Reading a Nanobody Interface on a Zinc Ribbon Domain Protein

The surface that this binder covers combines a helix, a neighboring strand and the loops beside them. Greasy side chains sit among charged ones of both signs, so a binder has to satisfy both. The target is a zinc ribbon domain-containing protein from Burkholderiales, and the binder is a nanobody of 119 residues. Every structure and every binding outcome described here was computed, not measured in a laboratory.

Target sequence: MAVGIAAVVSCMGGESKPGASEKTPEQLAAEEAACKADLQCWGDKNLIRATFACVPEVERQAKYSHKWIDGTLEPKFERFRWANKEHSVLTYLGDKVQFQNGFGAYQNVSYQCDYDPVAGKVLAVRTAAGRL
Starting binder: QVQLQESGGGLVQSGGSLRLSCAASRNIFSKYAAGWYRQAPGNQRELVASIYPNGTTKYVDSVKGRFTISRDIAENTVYLQMNSLNPEDTAVYYCKGGDYDGDDFERYWGKGTQVTVSS

In silico complex, binder last:
């Protein structure tokens, strides 16, 4: 979709806003709504914020010590799904942490984090033994 | 499950051009958005360009007019044509794709290809 055409007309008045988009507020809202309806778009858009919010909550699930085993180039969450599509709530999933067991050994743990990007809040975290 | 393989990186002088390729082991580029990311030493990985199933493209401001993302659906390949390169473009470039696994959307990354732009 060539959504920039209408914005070009409105920006011909010489506005110099930093990072200026040629898009109107109405076009930006439509793009946001379209992204919210598309799992790949909404999940990718909110991945960084969700990661920062979810990581402490995942760590809190460890009974003993934990350690993250993601590589320098590996995100901690590689998968996502709708938790509640109507309210734009996502579940982010990963398997890049190990929890120490009662014998001192570290075991792989998978985790799920329900994140509400509109509210900016973690709603729930679940963990299970093993990898995804 | 899906493998992504980048190629086409290398050393080039400022003002030069390179074309990166990303081959996928399955047909995912006709169905889902794909993109190129880059990571310079000491920085976070950043989006460079995206291409969507309907053919729409998006670019970060610093590369607009210089870089072009495209795809060849029949070859399961996404390209990044990089023109008018400058030293600030030096980074490892990563291809990103995705596919569904049940209700989950899963992200896939290539191993990266080094681009070095000398002054």

Residues are numbered sequentially along each chain, not by an antibody scheme. In the starting model, the binder's third loop (CDR3) does most of the work. Binder Phe105 packs against target Leu39, Gln40 and Phe80 and pairs backbone to backbone with Phe80. Binder Asp101, Asp104 and Glu106 form salt bridges with target Arg79, and Asp104 also reaches Arg81. Binder Lys96 and Arg107 do the same with target Asp44, while Tyr100 rests on Leu39. From CDR1, the backbone of Ala33 hydrogen-bonds to Gln40. This starting binder is the first baseline. A mutant predicted to bind better replaces it; otherwise the baseline stands.

1. The Ala33→Asp + Thr56→Trp + Phe105→Trp change is predicted to hurt binding badly, and the baseline stays. In the baseline, Ala33 supplies its backbone hydrogen bond to target Gln40, Phe105 fills the patch formed by Leu39, Gln40 and Phe80, and Thr56 in CDR2 has no steady contact. For the mutant, the model gives no dependable placement, so no new contacts can be read. One possible reason is that the added bulk, with a new charge at 33, is hard to accommodate. The three mutations cannot be separated here.

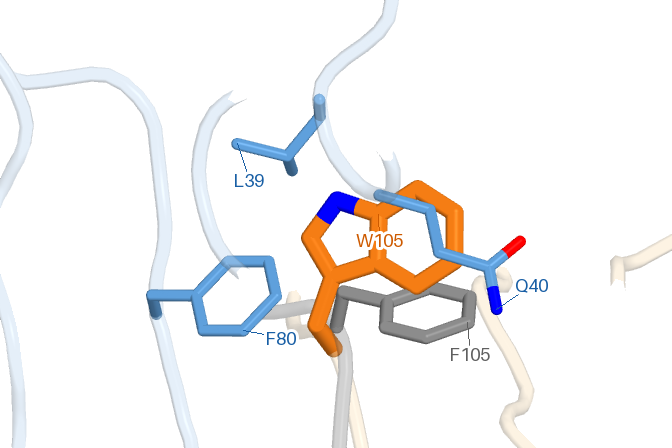
Binder Phe105→Trp near target Leu39, Gln40 and Phe80, with the old side chain in gray, the new one in orange and the target's residues in blue. The close-ups each come from a single predicted structure, whose polar contacts are dashed; the description keeps to bonds found in a majority of the models.

2. Adding Phe105→Met + Glu106→Thr to the binder should, by prediction, make binding much weaker, so the baseline is unchanged. Phe105 gives up its aromatic ring for a flexible chain, and Glu106 gives up the charge that pairs with target Arg79. The mutant's position on the target is too uncertain to show what replaces these contacts. Losing both the ring and the charge is a plausible cause, though the share of each is unknown.

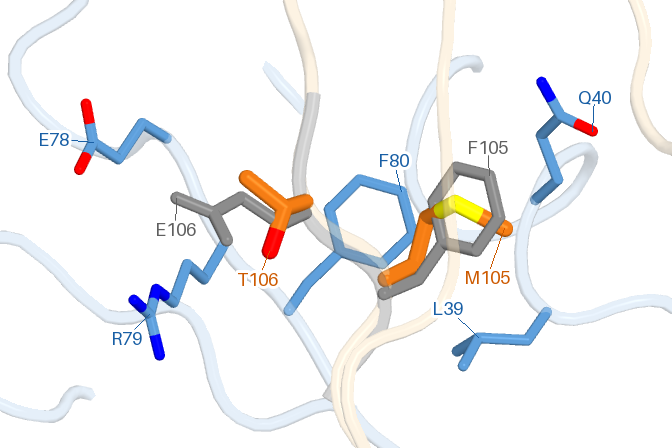
Binder Phe105→Met and Glu106→Thr, shown with target Leu39, Gln40, Glu78, Arg79 and Phe80.

3. Introduced into this binder, Phe105→Gln + Glu106→Asn is predicted to be a severe setback for binding, and the baseline holds. Phe105 packs on Leu39 and Phe80 as well as Gln40, and Glu106 forms a salt bridge with Arg79. The mutant has no reliable modelled pose. Polar Gln is probably a poor substitute for Phe beside greasy target residues, but the accompanying mutation at 106 keeps this from being a clean test.

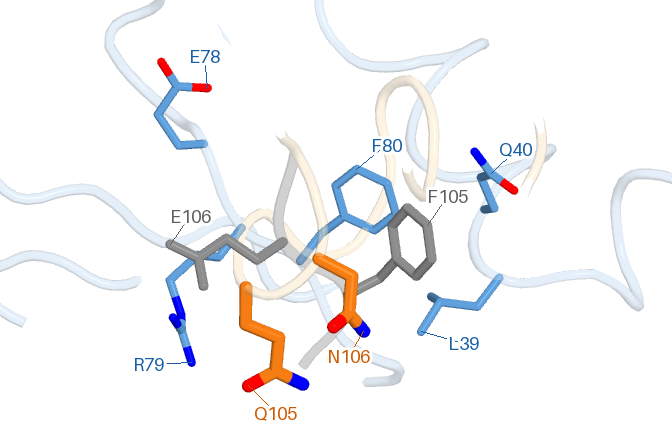
Binder Phe105→Gln and Glu106→Asn, shown with target Leu39, Gln40, Glu78, Arg79 and Phe80.

4. Binding to the target is what is examined for the Thr56→Ser + Arg107→Phe mutant, and the predicted result is a large gain over the baseline. Both mutations are carried forward. Arg107, near the end of CDR3, makes a salt bridge with target Asp44 and packs on Phe80. Phe107 gives up that salt bridge but packs on Leu47, Pro75, Phe77, Glu78 and Phe80, keeping the backbone pairing with Glu78 as the pose shifts. An aromatic ring probably suits this largely greasy pocket better than a charged chain. Residue 56 has no steady contact before or after, yet its contribution is not isolated.

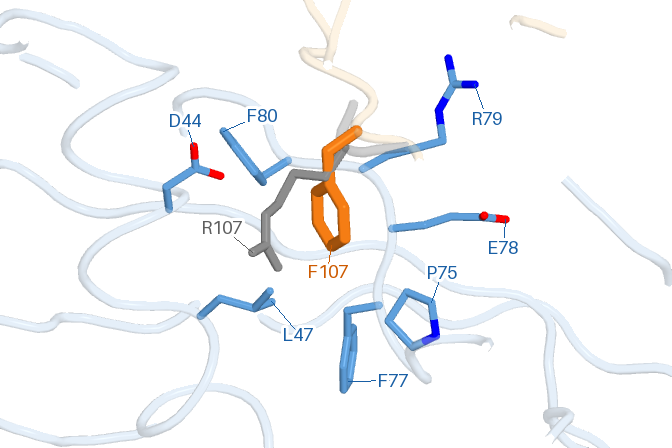
Binder Arg107→Phe, shown with target Asp44, Leu47, Pro75, Phe77, Glu78, Arg79 and Phe80.

5. A quick look at Asn54→Asp: it seems to hurt binding strongly, according to the prediction, and the baseline stays. Residue 54 lies in CDR2 and has no steady target contact as either Asn or Asp. The mutation adds a negative charge, the pose shifts, and binder Phe107 loses its packing on target Phe77. That loss may contribute, but the contacts do not explain why so small a change in side chain costs so much.

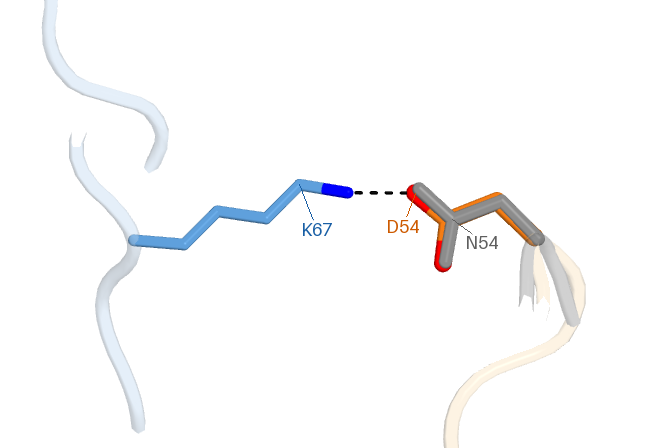
Binder Asn54→Asp, shown with target Lys67.

6. Bearing the Phe105→Trp mutation alone, the binder is predicted to bind the target far less strongly than the baseline, which is kept. Trp105 still packs on Leu39, Gln40 and Phe80 and still pairs with the backbone of Phe80, although the pose shifts. The listed contacts therefore do not account for the loss. Trp is larger than Phe, so a tighter fit than the site allows is a reasonable guess. Aromatic character by itself is evidently not enough in this model.

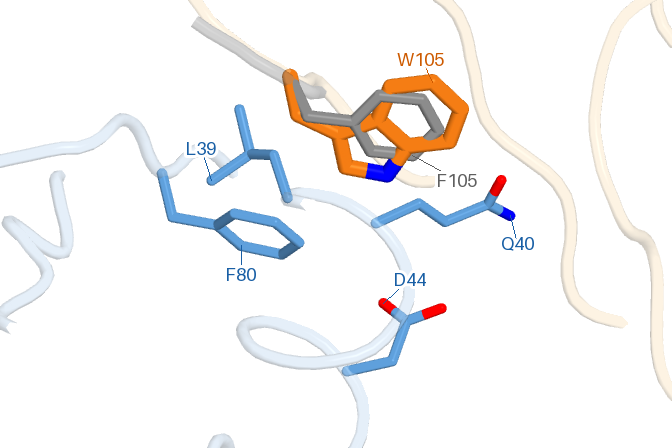
Binder Phe105→Trp, shown with target Leu39, Gln40, Asp44 and Phe80.

7. The Asp101→Tyr + Phe105→Thr change is predicted to hurt binding badly, leaving the baseline in place. Asp101 packs on target Arg79 and forms a salt bridge with it, while Phe105 covers Leu39, Gln40 and Phe80. Tyr cannot supply the negative charge, and Thr is much smaller than Phe. Either loss could matter, but the mutant's placement is not trustworthy enough to tell them apart.

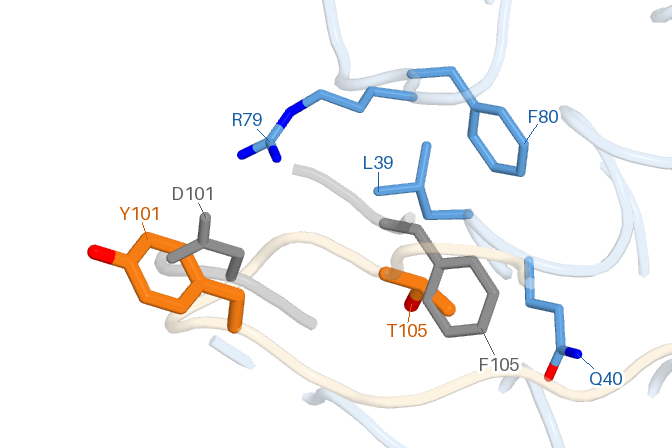
Binder Phe105→Thr and Asp101→Tyr, shown with target Leu39, Gln40, Arg79 and Phe80.

8. Adding Pro53→Leu + Asn54→Arg + Phe105→Glu to the binder should make binding much weaker, the model predicts, and the baseline remains. In CDR2, Pro53 only grazes target Val8 and Asn54 has no steady contact, so the main interface residue altered is Phe105. A charged Glu is likely to be unwelcome against Leu39 and Phe80. With no well-defined pose for the mutant, the two CDR2 mutations cannot be ruled out as causes.

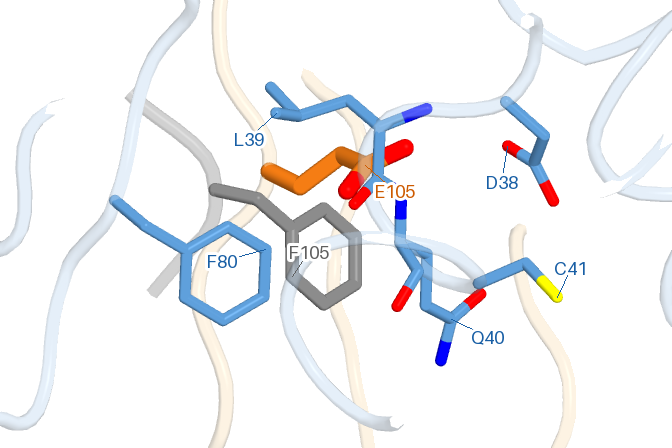
Binder Phe105→Glu, shown with target Asp38, Leu39, Gln40, Cys41 and Phe80.

9. Introduced into this binder, Asn54→Ser + Tyr100→Gln + Phe107→Tyr is predicted to be a clear setback for binding, and none of the three is kept. Ser54 gains a hydrogen bond to target Glu15, but Gln100 has only a marginal touch on Leu39 where Tyr100 packed. Tyr107 bonds to and packs on Asp44 and keeps Phe80, yet loses Leu47, Pro75 and Phe77. As the pose shifts, Asp101 also loses its salt bridge with Arg79. The new polar contacts probably do not repay the lost greasy packing.

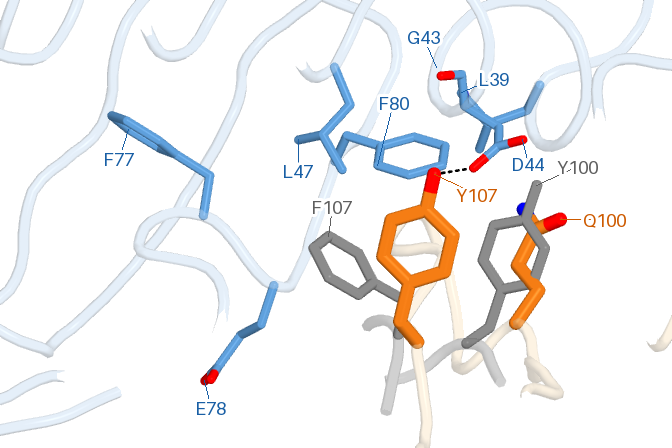
Binder Phe107→Tyr and Tyr100→Gln, shown with target Leu39, Gly43, Asp44, Leu47, Phe77, Glu78 and Phe80.

10. Binding to the target is what is examined for the Lys58→Arg + Tyr100→Phe + Asp101→Glu mutant, and the predicted result is a clear loss relative to the baseline, which stays. Residue 58 in CDR2 has no steady contact either way, and Phe100 still packs on Leu39. The visible difference is at 101, where Glu barely meets target Arg79 and the salt bridge is gone. Glu keeps the charge but is longer than Asp, so length may matter here; the other two mutations leave that unproven.

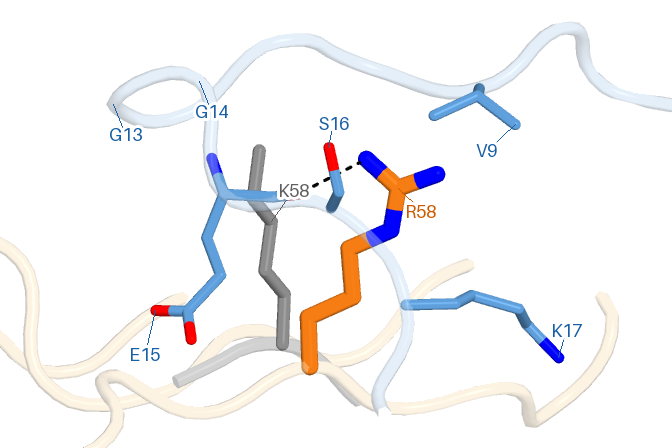
Binder Lys58→Arg, shown with target Val9, Gly13, Gly14, Glu15, Ser16 and Lys17.

11. A quick look at Asp101→Arg + Phe107→Arg: together they seem to hurt binding clearly, by prediction, and the baseline holds. Arg101 places a positive charge close to target Arg79, where Asp101 made a salt bridge. Arg107 recovers a salt bridge with Asp44 but gives up the packing on Leu47, Pro75 and Phe77. Like charges at 101 are a likely penalty, although the change at 107 may weigh as much.

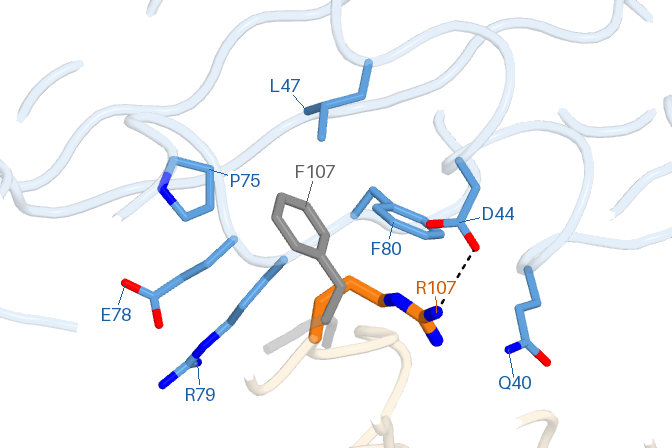
Binder Phe107→Arg, shown with target Gln40, Asp44, Leu47, Pro75, Glu78, Arg79 and Phe80.

12. Bearing the Asn54→Leu + Lys58→Thr mutations, the binder is predicted to bind the target far less strongly than the baseline, which is retained. Neither CDR2 residue makes a steady contact beforehand, and the mutant's modelled position is too unsure to reveal any afterward. The contacts offer no explanation for the size of the loss.

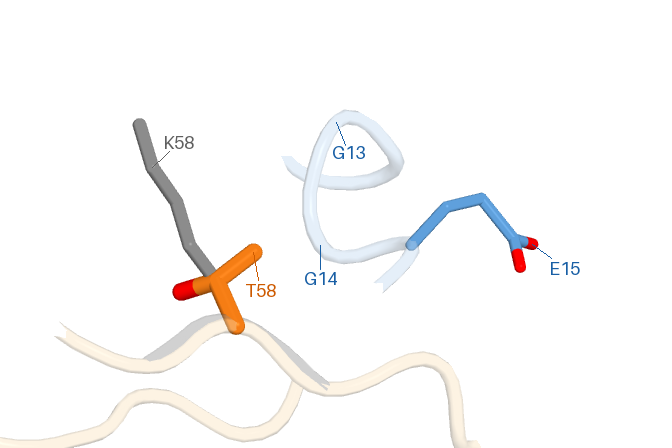
Binder Lys58→Thr, shown with target Gly13, Gly14 and Glu15.

13. The Thr57→Gln + Lys58→Gln + Glu106→Asn change is predicted to help binding clearly, and all three mutations join the baseline. Residues 57 and 58 have no steady contact before or after. Glu106 forms a salt bridge with target Arg79 but also sits near the like-charged Glu78; Asn106 keeps the packing on Arg79 and hydrogen-bonds to it. Removing the repulsion from Glu78 may be what helps. The shifted pose also trades contacts elsewhere: Phe107 gains Arg79 and loses Pro75, and Lys111 replaces Tyr94 in packing on Leu73.

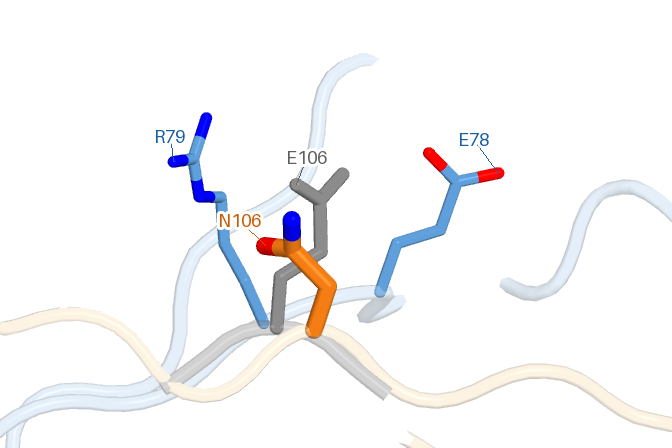
Binder Glu106→Asn, shown with target Glu78 and Arg79.

14. Adding Asn106→His + Phe107→Arg to the binder should make binding much weaker, in the model's prediction, and the baseline stays. His106 keeps the hydrogen bond to target Arg79 and packs on Glu78 as well. Arg107 regains the salt bridge with Asp44 and holds on to Leu47 and Phe80, but loses its packing on Phe77, Glu78 and Arg79. The reduced packing at 107 is the likelier problem, though the mutations are not tested apart.

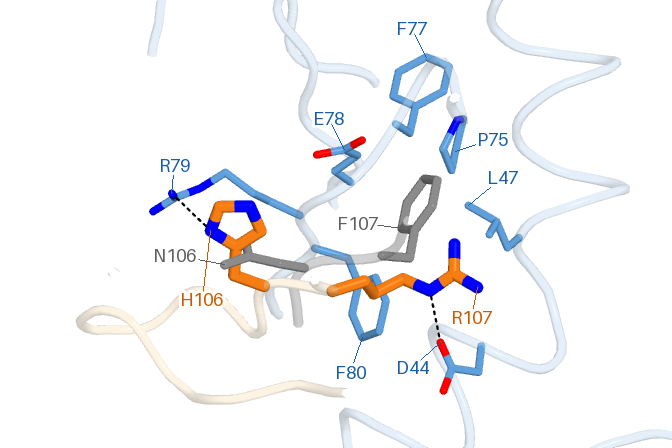
Binder Phe107→Arg and Asn106→His, shown with target Asp44, Leu47, Pro75, Phe77, Glu78, Arg79 and Phe80.

15. Introduced into this binder, Tyr100→Arg is predicted to be a clear improvement for binding, and it enters the baseline. Tyr100 packs on target Leu39, whereas Arg100 scarcely meets it. Elsewhere, binder Gln44 gains packing on Phe52, while Asp104 loses packing on Arg81 and Asn106 loses it on Arg79. As the only mutation made, Arg100 is responsible for the predicted gain, but this balance of contacts does not explain it.

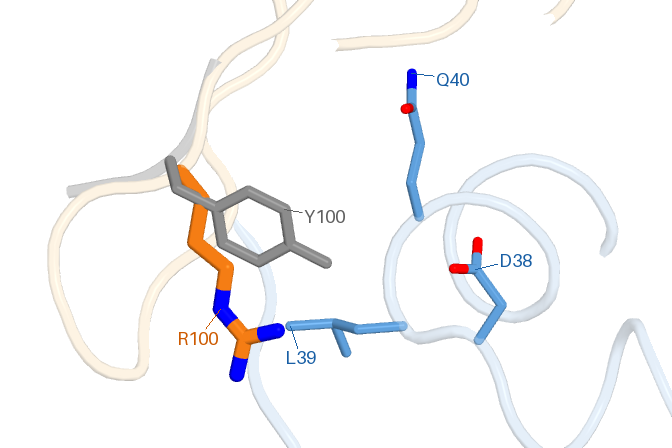
Binder Tyr100→Arg, shown with target Asp38, Leu39 and Gln40.

The last mutant is the best design overall, and its binding is predicted to be far stronger than that of the starting binder. It carries Thr56→Ser, Thr57→Gln, Lys58→Gln, Tyr100→Arg, Glu106→Asn and Arg107→Phe.

Final design: QVQLQESGGGLVQSGGSLRLSCAASRNIFSKYAAGWYRQAPGNQRELVASIYPNGSQQYVDSVKGRFTISRDIAENTVYLQMNSLNPEDTAVYYCKGGDRDGDDFNFYWGKGTQVTVSS

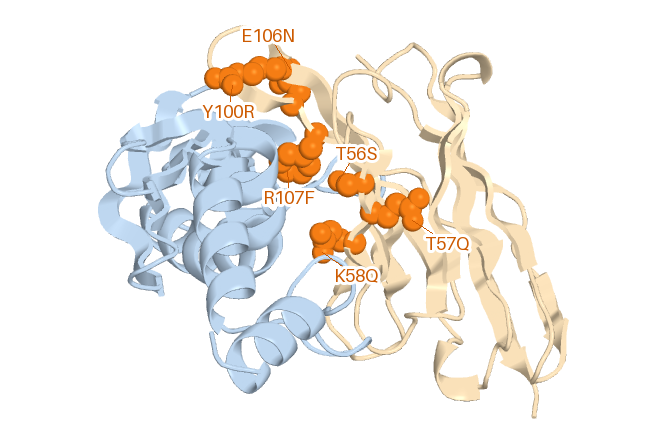
The whole final complex, with the target in pale blue, the binder in pale orange and the side chains that differ from the start as orange spheres.

What this target wants from a binder, as far as the predictions show, is a pair of phenylalanines in CDR3 framed by well-placed charges. At 105 they favor keeping Phe against Leu39, Gln40 and Phe80: Trp alone is strongly disfavored, and Met, Gln, Thr and Glu all appear in losing combinations. At 107 they favor Phe over Arg or Tyr, apparently for its packing around Leu47 and Phe77, though every test there included other mutations.

Around these rings, charge should match the target. Lys96 faces Asp44 and Asp104 faces Arg79 and Arg81; neither was varied, so their value is inferred from contacts alone. Asp101 is best left alone, since Tyr, Glu and Arg there all occur in losing mutants. At 106, neutral Asn beside Glu78 and Arg79 is favored with Phe105 and Phe107 in place, but its own effect is not isolated. At 100, Arg is favored over Tyr for reasons the contacts do not show.

CDR2 calls for caution. Asn54 touches nothing steadily, yet Asp alone is strongly disfavored, and Ser, Arg and Leu appear only in losing combinations. The predictions favor leaving it as Asn, a reminder that a residue without visible contacts is not necessarily free to change.